One phenylalanine stands out on this target. It is the only aromatic residue in the strands that the binder covers, and it lies among valines on a surface otherwise crowded with arginines. The target is Ribonuclease P protein component 4 from a Thorarchaeota archaeon, and the binder is a nanobody. Everything below, structures and outcomes alike, comes from computation rather than measurement, so real binding could turn out differently.

Target sequence: MPTSGIRRDLMAKRTAPKAEMRKLAHERIEILWGQALSVATTRPELARRWMNIAKALGRRTRVKIPRHISRRLCKECGSVLIPGQTSRVRLRHNRSTHVSVTCLNCGAIRRFPVGQEP
Starting binder: QVQLVESGGGVVQPGRSLRLSCAASGSISSAVYMGWYRQAPGKQRELVASIENGGNETNYADSVKGRFTISRDNSKNTMYLQMNSLKPEDTAVYYCYAVYMADVPYYPGLFRLYWGQGTQVTVSS

Predicted complex (target, then binder):
Amino acid sequence: MPTSGIRRDLMAKRTAPKAEMRKLAHERIEILWGQALSVATTRPELARRWMNIAKALGRRTRVKIPRHISRRLCKECGSVLIPGQTSRVRLRHNRSTHVSVTCLNCGAIRRFPVGQEP
Amino acid sequence: QVQLVESGGGVVQPGRSLRLSCAASGSISSAVYMGWYRQAPGKQRELVASIENGGNETNYADSVKGRFTISRDNSKNTMYLQMNSLKPEDTAVYYCYAVYMADVPYYPGLFRLYWGQGTQVTVSS
């Protein structure tokens, strides 16, 4: 029994709601980021909880956390990384000059390149 | 663009003190990490002291602990290195540096690193 065109029509109708859902999720992620930043030093556990909600929303909707946000989150625990307060920043030179950022909540280390001037 | 200018170097006898200054053209309250490196002739550049913004966390090379003190004055956009009980082994060019957070689009790193031109410290009898 061949599949009828009715099923193809039903599948096509679902495409527009997914695109709108992802747009709303992106906007929600930015709102959660702003809220998390506002309490990142005074209530770091709350900021972390909100960003974990943002990550869950992104997974559910297939929306990636924007780079300007994700580079400021601990990859292990989701803490918002504020240099000198929720994270420790160091300049290192072992293989190349880089900045290491240690999450003070869980100890995870993330490394960032810097430009080398001659 | 931030420019860093060191001052306070010179020639002194062992046991004496010097205070180095590192003046920034921009606000150092935005610098997340600052410090001093030194390089003696024929040697690799080594960390001397560092200080984090917003905290009192400092770090010192073992060779200078108890003798050198790093500090910063955000109102003057200046970082200092107080060097007491100077030894001939402290002879080097001293460089200040600062790490700023730069969250601009298309920049590959989150941080920008700036160096001063260096100031000579010579400890000899």
């Amino acid at each position: 029994m061949p599949t009828s065109g009715i099923r193809r029509d039903l599948m096509a109708k679902r495409t527009a709601p997914k695109a709108e859902m992802r747009k709303l999720a992106h906007e929600r992620i930015e709102i959660l980021w702003g809220q998390a930043l506002s309490v990142a030093t005074t209530r770091p556990e709350l900021a972390r909880r909100w960003m974990n909600i943002a990550k869950a929303l992104g997974r559910r909707t297939r929306v990636k956390i924007p780079r300007h946000i994700s580079r400021r989150l601990c990859k292990e625990c989701g803490s918002v990384l504020i240099p000198g307060q929720t994270s420790r920043v160091r300049l290192r030179h072992n293989r190349s000059t880089h900045v290491s950022v240690t999450c003070l909540n869980c100890g995870a280390i993330r490394r960032f390149p810097v430009g080398q001037e001659p | 663009q931030v420019q860093l200018v060191e001052s306070g170097g010179g020639v002194v006898q062992p046991g004496r003190s010097l205070r180095l200054s590192c003046a920034a053209s921009g606000s150092i309250s935005s610098a997340v990490y600052m410090g001093w490196y030194r390089q003696a002739p024929g040697k690799q550049r080594e960390l001397v002291a560092s200080i984090e913004n917003g905290g009192n966390e400092t770090n010192y090379a073992d060779s200078v602990k108890g003798r050198f003190t790093i500090s910063r004055d955000n109102s003057k956009n200046t970082m200092y290195l107080q060097m007491n009980s100077l030894k001939p082994e402290d002879t080097a060019v001293y460089y200040c540096y600062a790490v700023y957070m730069a969250d601009v689009p298309y920049y590959p790193g989150l941080f920008r690193l700036y160096w001063g031109q260096g100031t000579q410290v010579t400890v000899s009898s």

Residues are numbered sequentially along each chain. The phenylalanine is the target's F112, with V99 and V101 close by. In the starting model the binder's F111 and L110, both in CDR3, lie against it. The binder's D103 forms salt bridges with the target's R71 and R72, while E52 and E57 in CDR2 do the same with R90. Y33 in CDR1 covers V89, R90 and L91. Each variant below carries one swap and is compared with the running best, which at first is the starting binder. Try answering each question before reading on.

### F to L at position 111

Explain what F to L at position 111, in CDR3, does to the binding of the nanobody.

Prediction: it impairs binding, by a large margin, and the running best stays as it is. The binder's F111 starts out against the target's V99, V101 and F112. With leucine there, the model no longer settles on a placement it can trust, so there are no new contacts to read. A likely reason is that leucine, though still greasy, lacks the aromatic ring.

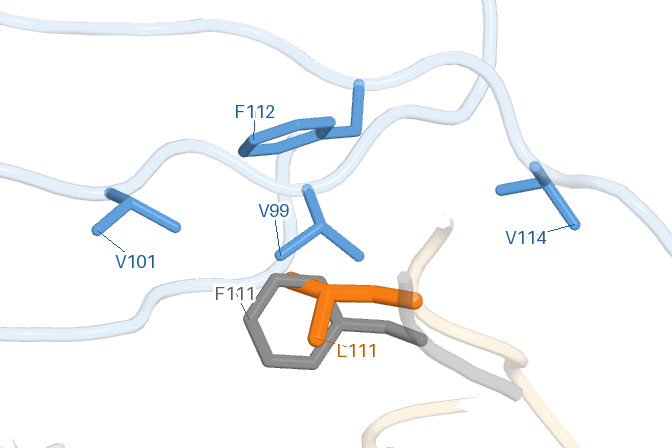
F to L at position 111, with the old side chain in gray, the new one in orange and the target's V99, V101, F112 and V114 in blue. Dashes in these pictures mark polar contacts in a single prediction; the text goes by what most predictions agree on, which may be fewer bonds.

### M to Y at position 101

For the M to Y variant at position 101, in CDR3, indicate the direction of any change in binding to the target.

Prediction: no clear change in either direction, so the swap is not carried forward. M101 only grazes the target's R72 and P83, whereas Y101 lies firmly against R71 and R72. Elsewhere, the binder's E57 loses its salt bridge with the target's R90. Perhaps the gain and the loss roughly cancel.

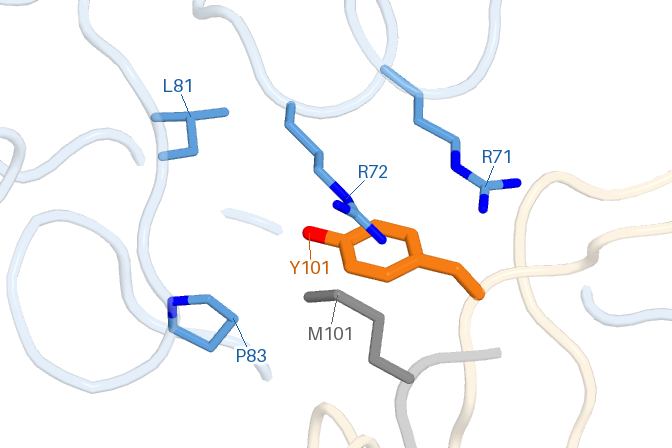
M to Y at position 101, near the target's R71, R72, L81 and P83.

### F to V at position 111

I'm planning to introduce F to V at position 111. What happens to binding?

Prediction: binding decreases, and the running best is kept. V111 still reaches the target's V99 and F112 and picks up V114, but it loses V101. The binder's E57 also gives up its salt bridge with R90. Valine is hydrophobic but smaller than phenylalanine and not aromatic, which probably costs it some of the contact. The contacts don't show why valine fares less badly than leucine.

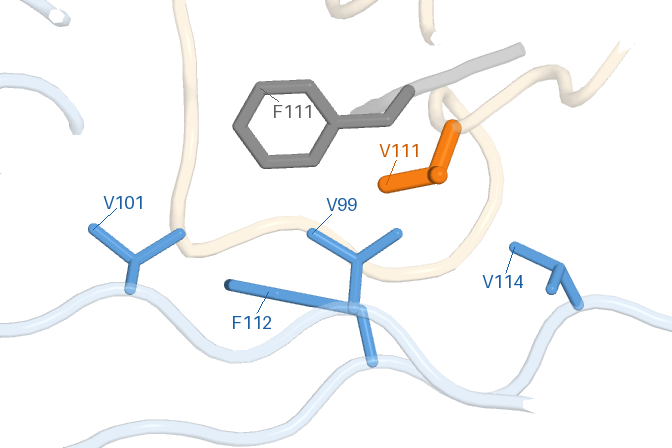
F to V at position 111, beside the target's V99, V101, F112 and V114.

### F to S at position 111

Would it be possible to tell me how binding shifts, if at all, with the F to S variant at position 111?

Prediction: it shifts sharply downward, and the swap is dropped. Phenylalanine's contacts with the target's V99, V101 and F112 have no readable replacement, because the model again finds no placement it trusts. Serine is small and polar, so it is probably a poor partner for such a greasy patch.

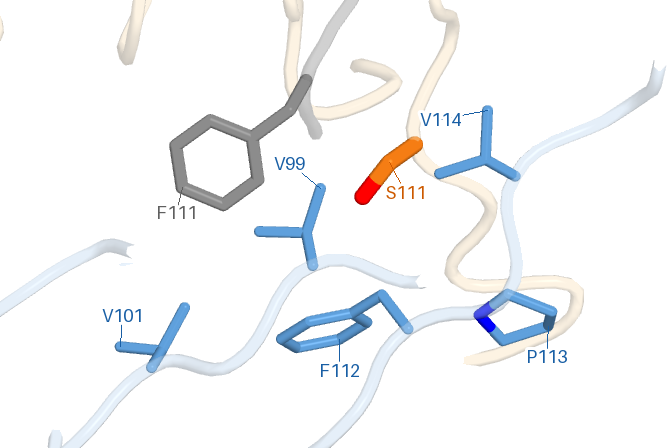
F to S at position 111, with the target's V99, V101, F112, P113 and V114.

### M to E at position 101

I hope you don't mind my asking, but does M to E at position 101 reduce how well the binder holds onto the target?

Prediction: yes, the hold is reduced, and the running best stands. This happens even though E101 forms a salt bridge with the target's R72, where methionine only grazed R72 and P83. The binder's Y107 also gains contacts with G115 and Q116. E57 loses its salt bridge with R90, but the tyrosine variant at 101 lost it too, without a clear penalty. The contacts don't explain this result.

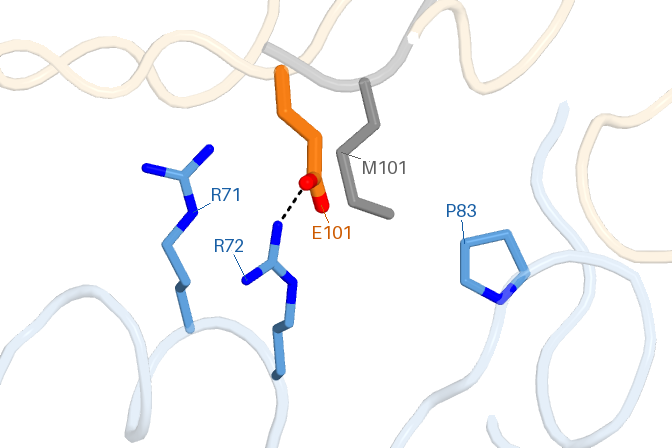
M to E at position 101, near the target's R71, R72 and P83.

### R to Y at position 112

Real talk: is R to Y at position 112, late in CDR3, bad news for binding?

Prediction: no, it's good news. Binding rises by a large margin, and this variant becomes the running best. R112 has no steady contact with the target, while Y112 lies against the target's G115. The swap also removes a positive charge from a binder facing many arginines, which may be part of the benefit.

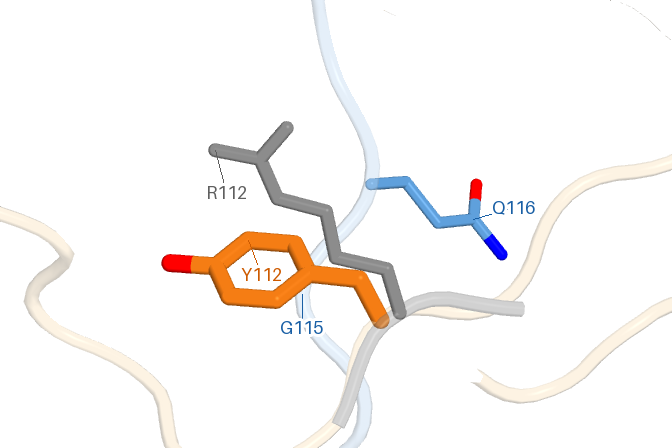
R to Y at position 112, with the target's G115 and Q116.

### G to N at position 109

Explain what G to N at position 109, in CDR3, does to the binding of the new running best.

Prediction: it enhances binding, and the swap is carried forward alongside Y112. G109 only brushes the target's R71, whereas N109 rests against G115. Nearby, the binder's V104 gains a backbone hydrogen bond to R71, and P105 meets H68. Glycine has no side chain to reach out with, so asparagine's extra size probably helps.

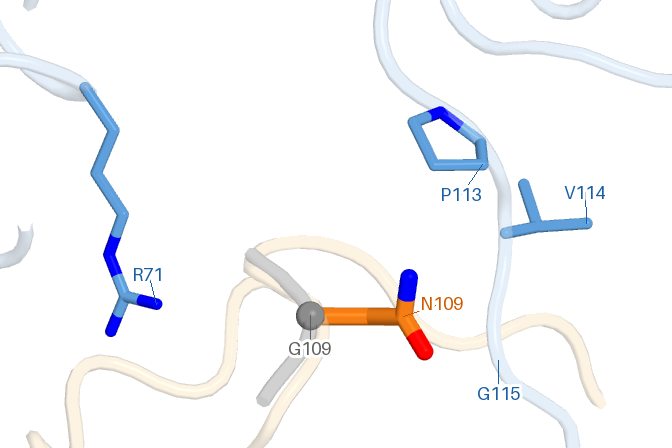
G to N at position 109, around the target's R71, P113, V114 and G115.

### E to D at position 57

For the E to D variant at position 57, in CDR2, indicate the direction of any change in binding.

Prediction: no directional change, and the running best keeps its glutamate. E57 makes a salt bridge with the target's R90, and D57 makes the same one. Aspartate is shorter but carries the same negative charge, which likely explains why so little changes.

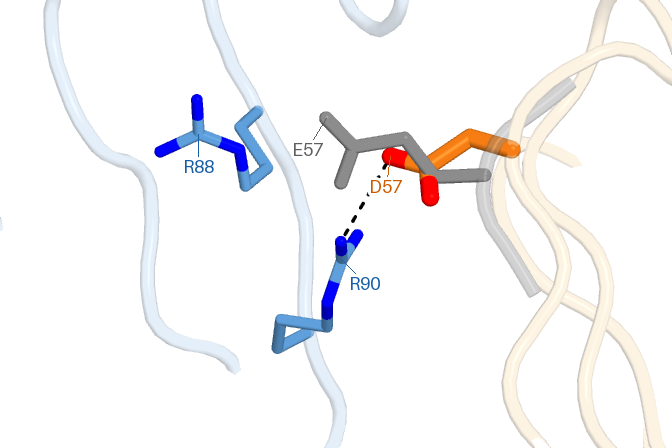
E to D at position 57, facing the target's R88 and R90.

### L to F at position 110

I'm planning to introduce L to F at position 110, in CDR3. What happens to binding?

Prediction: binding decreases, so leucine stays. Both side chains lie against the target's R71 and F112, so the loss doesn't show at the position itself. It shows around it: the binder's M101 leaves P83, V104 loses its backbone hydrogen bond to R71, and P105 leaves H68. The bulkier ring may be disturbing the rest of the loop.

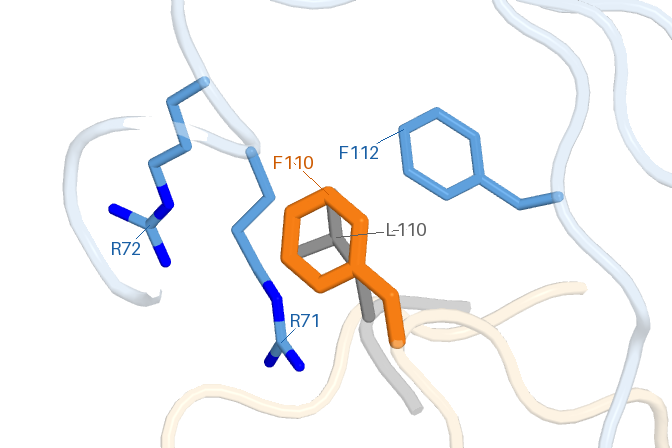
L to F at position 110, against the target's R71, R72 and F112.

### Y to E at position 33

Would it be possible to tell me how binding shifts, if at all, with the Y to E variant at position 33, in CDR1?

Prediction: it shifts upward, and E33 joins the running best. Y33 covers the target's V89, R90 and L91. E33 touches only R90, but its side chain adds a hydrogen bond to the backbone of L91. The binder's E57 loses its salt bridge with R90, while M101 gains contact with R72 and N109 with V114. A negative side chain beside an arginine is a plausible source of the gain.

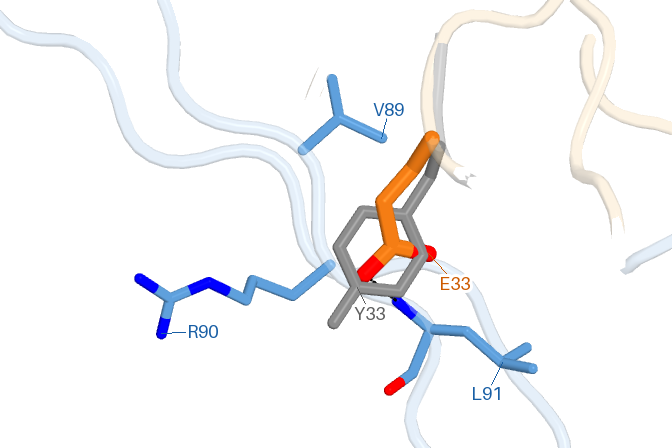
Y to E at position 33, with the target's V89, R90 and L91.

### Y to L at position 100

I hope you don't mind my asking, but does Y to L at position 100, in CDR3, reduce how well the binder holds on?

Prediction: no, the hold is about the same, and the running best is unchanged. Neither Y100 nor L100 has a steady contact with the target, which fits the flat result. The differences lie elsewhere: the binder's V32 gains contact with the target's V89, and N109 loses V114.

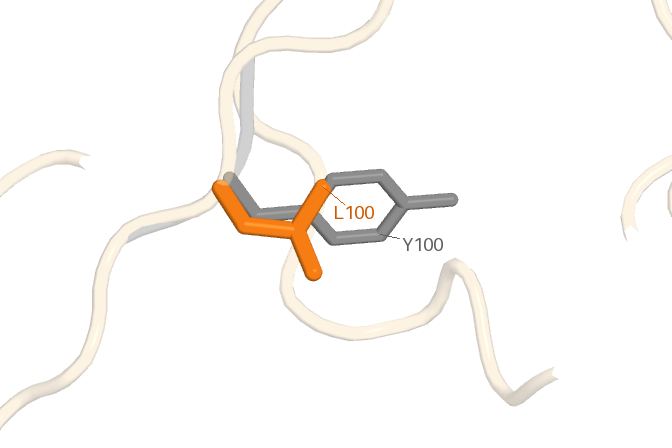
Y to L at position 100, where no target residue is close enough to be drawn.

### V to G at position 104

Real talk: is V to G at position 104, in CDR3, bad news for binding?

Prediction: no, it's neutral news, and valine is retained. V104 meets the target through its backbone, which hydrogen-bonds to R71, and G104 keeps that bond. Since the side chain makes no listed contact, trimming it probably costs little. Two neighbors do lose ground: the binder's D103 no longer rests against R72, nor W115 against H93.

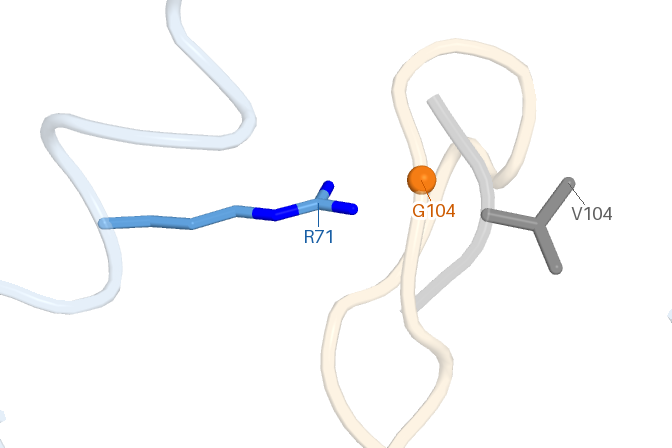
V to G at position 104, beside the target's R71.

### V to L at position 99

Explain what V to L at position 99, in the binder's CDR3, does to binding.

Prediction: it leaves binding about where it was, and the swap is not adopted. The binder's V99 touches the target's L91, while L99 touches the target's own V99 instead. One greasy contact replaces another, which may be why the result is level. Several contacts change further away, including the loss of the binder's Y112 against G115 and the gain of F111 against V89.

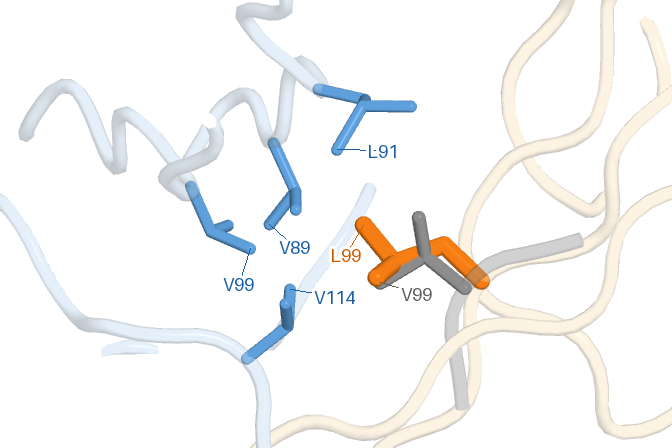
V to L at the binder's position 99, with the target's V89, L91, V99 and V114.

### P to D at position 108

For the P to D variant at position 108, in CDR3, indicate the direction of any change in binding.

Prediction: no clear direction, so proline stays. In the running best, P108 makes a backbone hydrogen bond to the target's R67, and D108 keeps it. The new negative charge forms no salt bridge with that arginine, so it seems to add little. The binder's M101 and D103 both lose contact with R72.

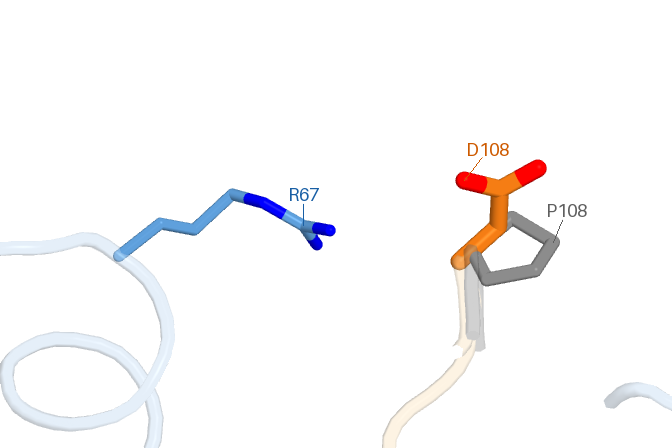
P to D at position 108, beside the target's R67.

### L to Y at position 110

I'm planning to introduce L to Y at position 110. What happens to binding?

Prediction: binding decreases, and leucine is kept. L110 lies against the target's R71, R72 and F112; Y110 keeps R71 and F112 but loses R72. The binder's M101 and D103 also come away from R72, and Y37 loses its hydrogen bond to the backbone of H93. As with phenylalanine here, the larger aromatic side chain may simply suit this spot less well.

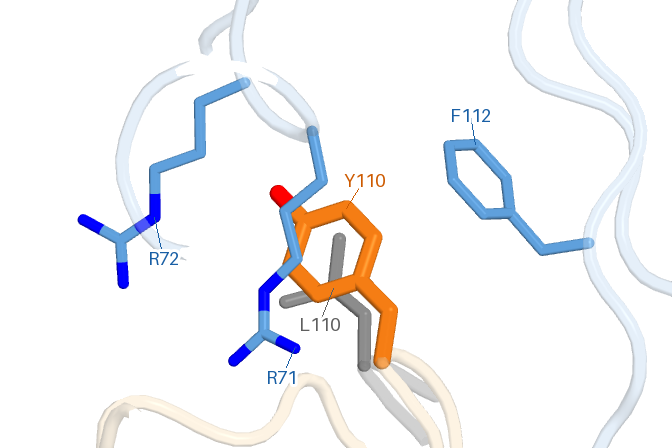
L to Y at position 110, with the target's R71, R72 and F112.

### L to N at position 110

Would it be possible to tell me how binding shifts, if at all, with the L to N variant at position 110?

Prediction: it shifts downward, and by a lot, so the swap goes no further. Leucine's contacts with the target's R71, R72 and F112 shrink to a light touch on F112. The binder's V104 loses its backbone hydrogen bond to R71, although E57 gains a salt bridge with R88. Asparagine is polar, which probably makes it a weak partner for F112.

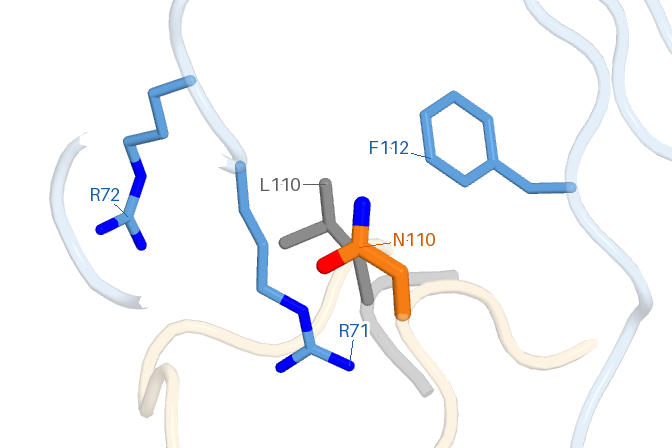
L to N at position 110, near the target's R71, R72 and F112.

### F to M at position 111

I hope you don't mind my asking, but does F to M at position 111 reduce how well the binder holds onto the target?

Prediction: yes, the hold is reduced, and phenylalanine stays. M111 keeps the target's V99 and F112, along with the backbone hydrogen bond to G115, but loses V101. The binder's M101 and N109 also lose contacts, with R72 and V114. Methionine is hydrophobic but has no ring, a lack it shares with every other replacement tried here.

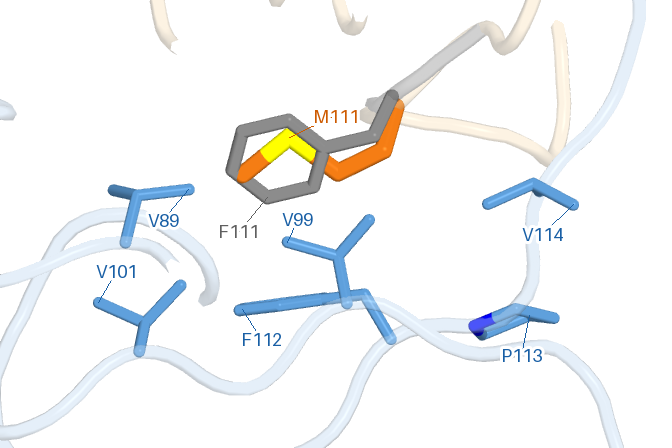
F to M at position 111, among the target's V89, V99, V101, F112, P113 and V114.

### The overall best

The last running best is the overall best. It carries three swaps, R to Y at position 112, G to N at 109 and Y to E at 33, and is predicted to bind far better than the starting binder.

Final binder: QVQLVESGGGVVQPGRSLRLSCAASGSISSAVEMGWYRQAPGKQRELVASIENGGNETNYADSVKGRFTISRDNSKNTMYLQMNSLKPEDTAVYYCYAVYMADVPYYPNLFYLYWGQGTQVTVSS

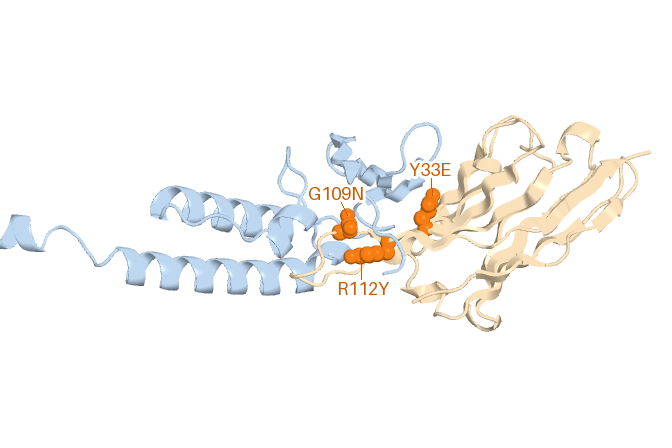
The whole final complex, with the target in pale blue, the binder in pale orange and the side chains that differ from the start as orange spheres.

### What this target wants from a binder

The predictions favor a CDR3 that puts a greasy center on the target's F112 and surrounds it with contacts to the arginines and to G115. Position 111 is the most demanding: it wants phenylalanine against V99, V101 and F112, and leucine, valine, methionine and serine all rank lower. Position 110 wants leucine. Larger aromatics rank lower there, and polar asparagine much lower.

At 112, tyrosine is favored over arginine. Its contact with G115 may not be the whole reason, since the leucine variant at position 99 loses that contact without a clear penalty. At 109, asparagine is favored over glycine, though it is the only replacement tried.

Negative charge helps in some places and not in others. Glutamate at 33, beside R90, is favored over tyrosine, and D103 keeps its salt bridges with R71 and R72 in the final model, though no swap tests it. Yet glutamate at 101 ranks lower despite its salt bridge with R72, and aspartate at 108 brings no clear gain beside R67. An acid near an arginine is therefore worth trying, but not a sure improvement.

Positions 57, 99, 100, 104 and 108 tolerate the single swaps tried, and 101 accepts tyrosine. At 104 and 108 the contact comes from the backbone, so the side chain appears freer to vary. What the predictions advise against is shrinking or replacing the ring at 111, and putting bulk or polarity at 110.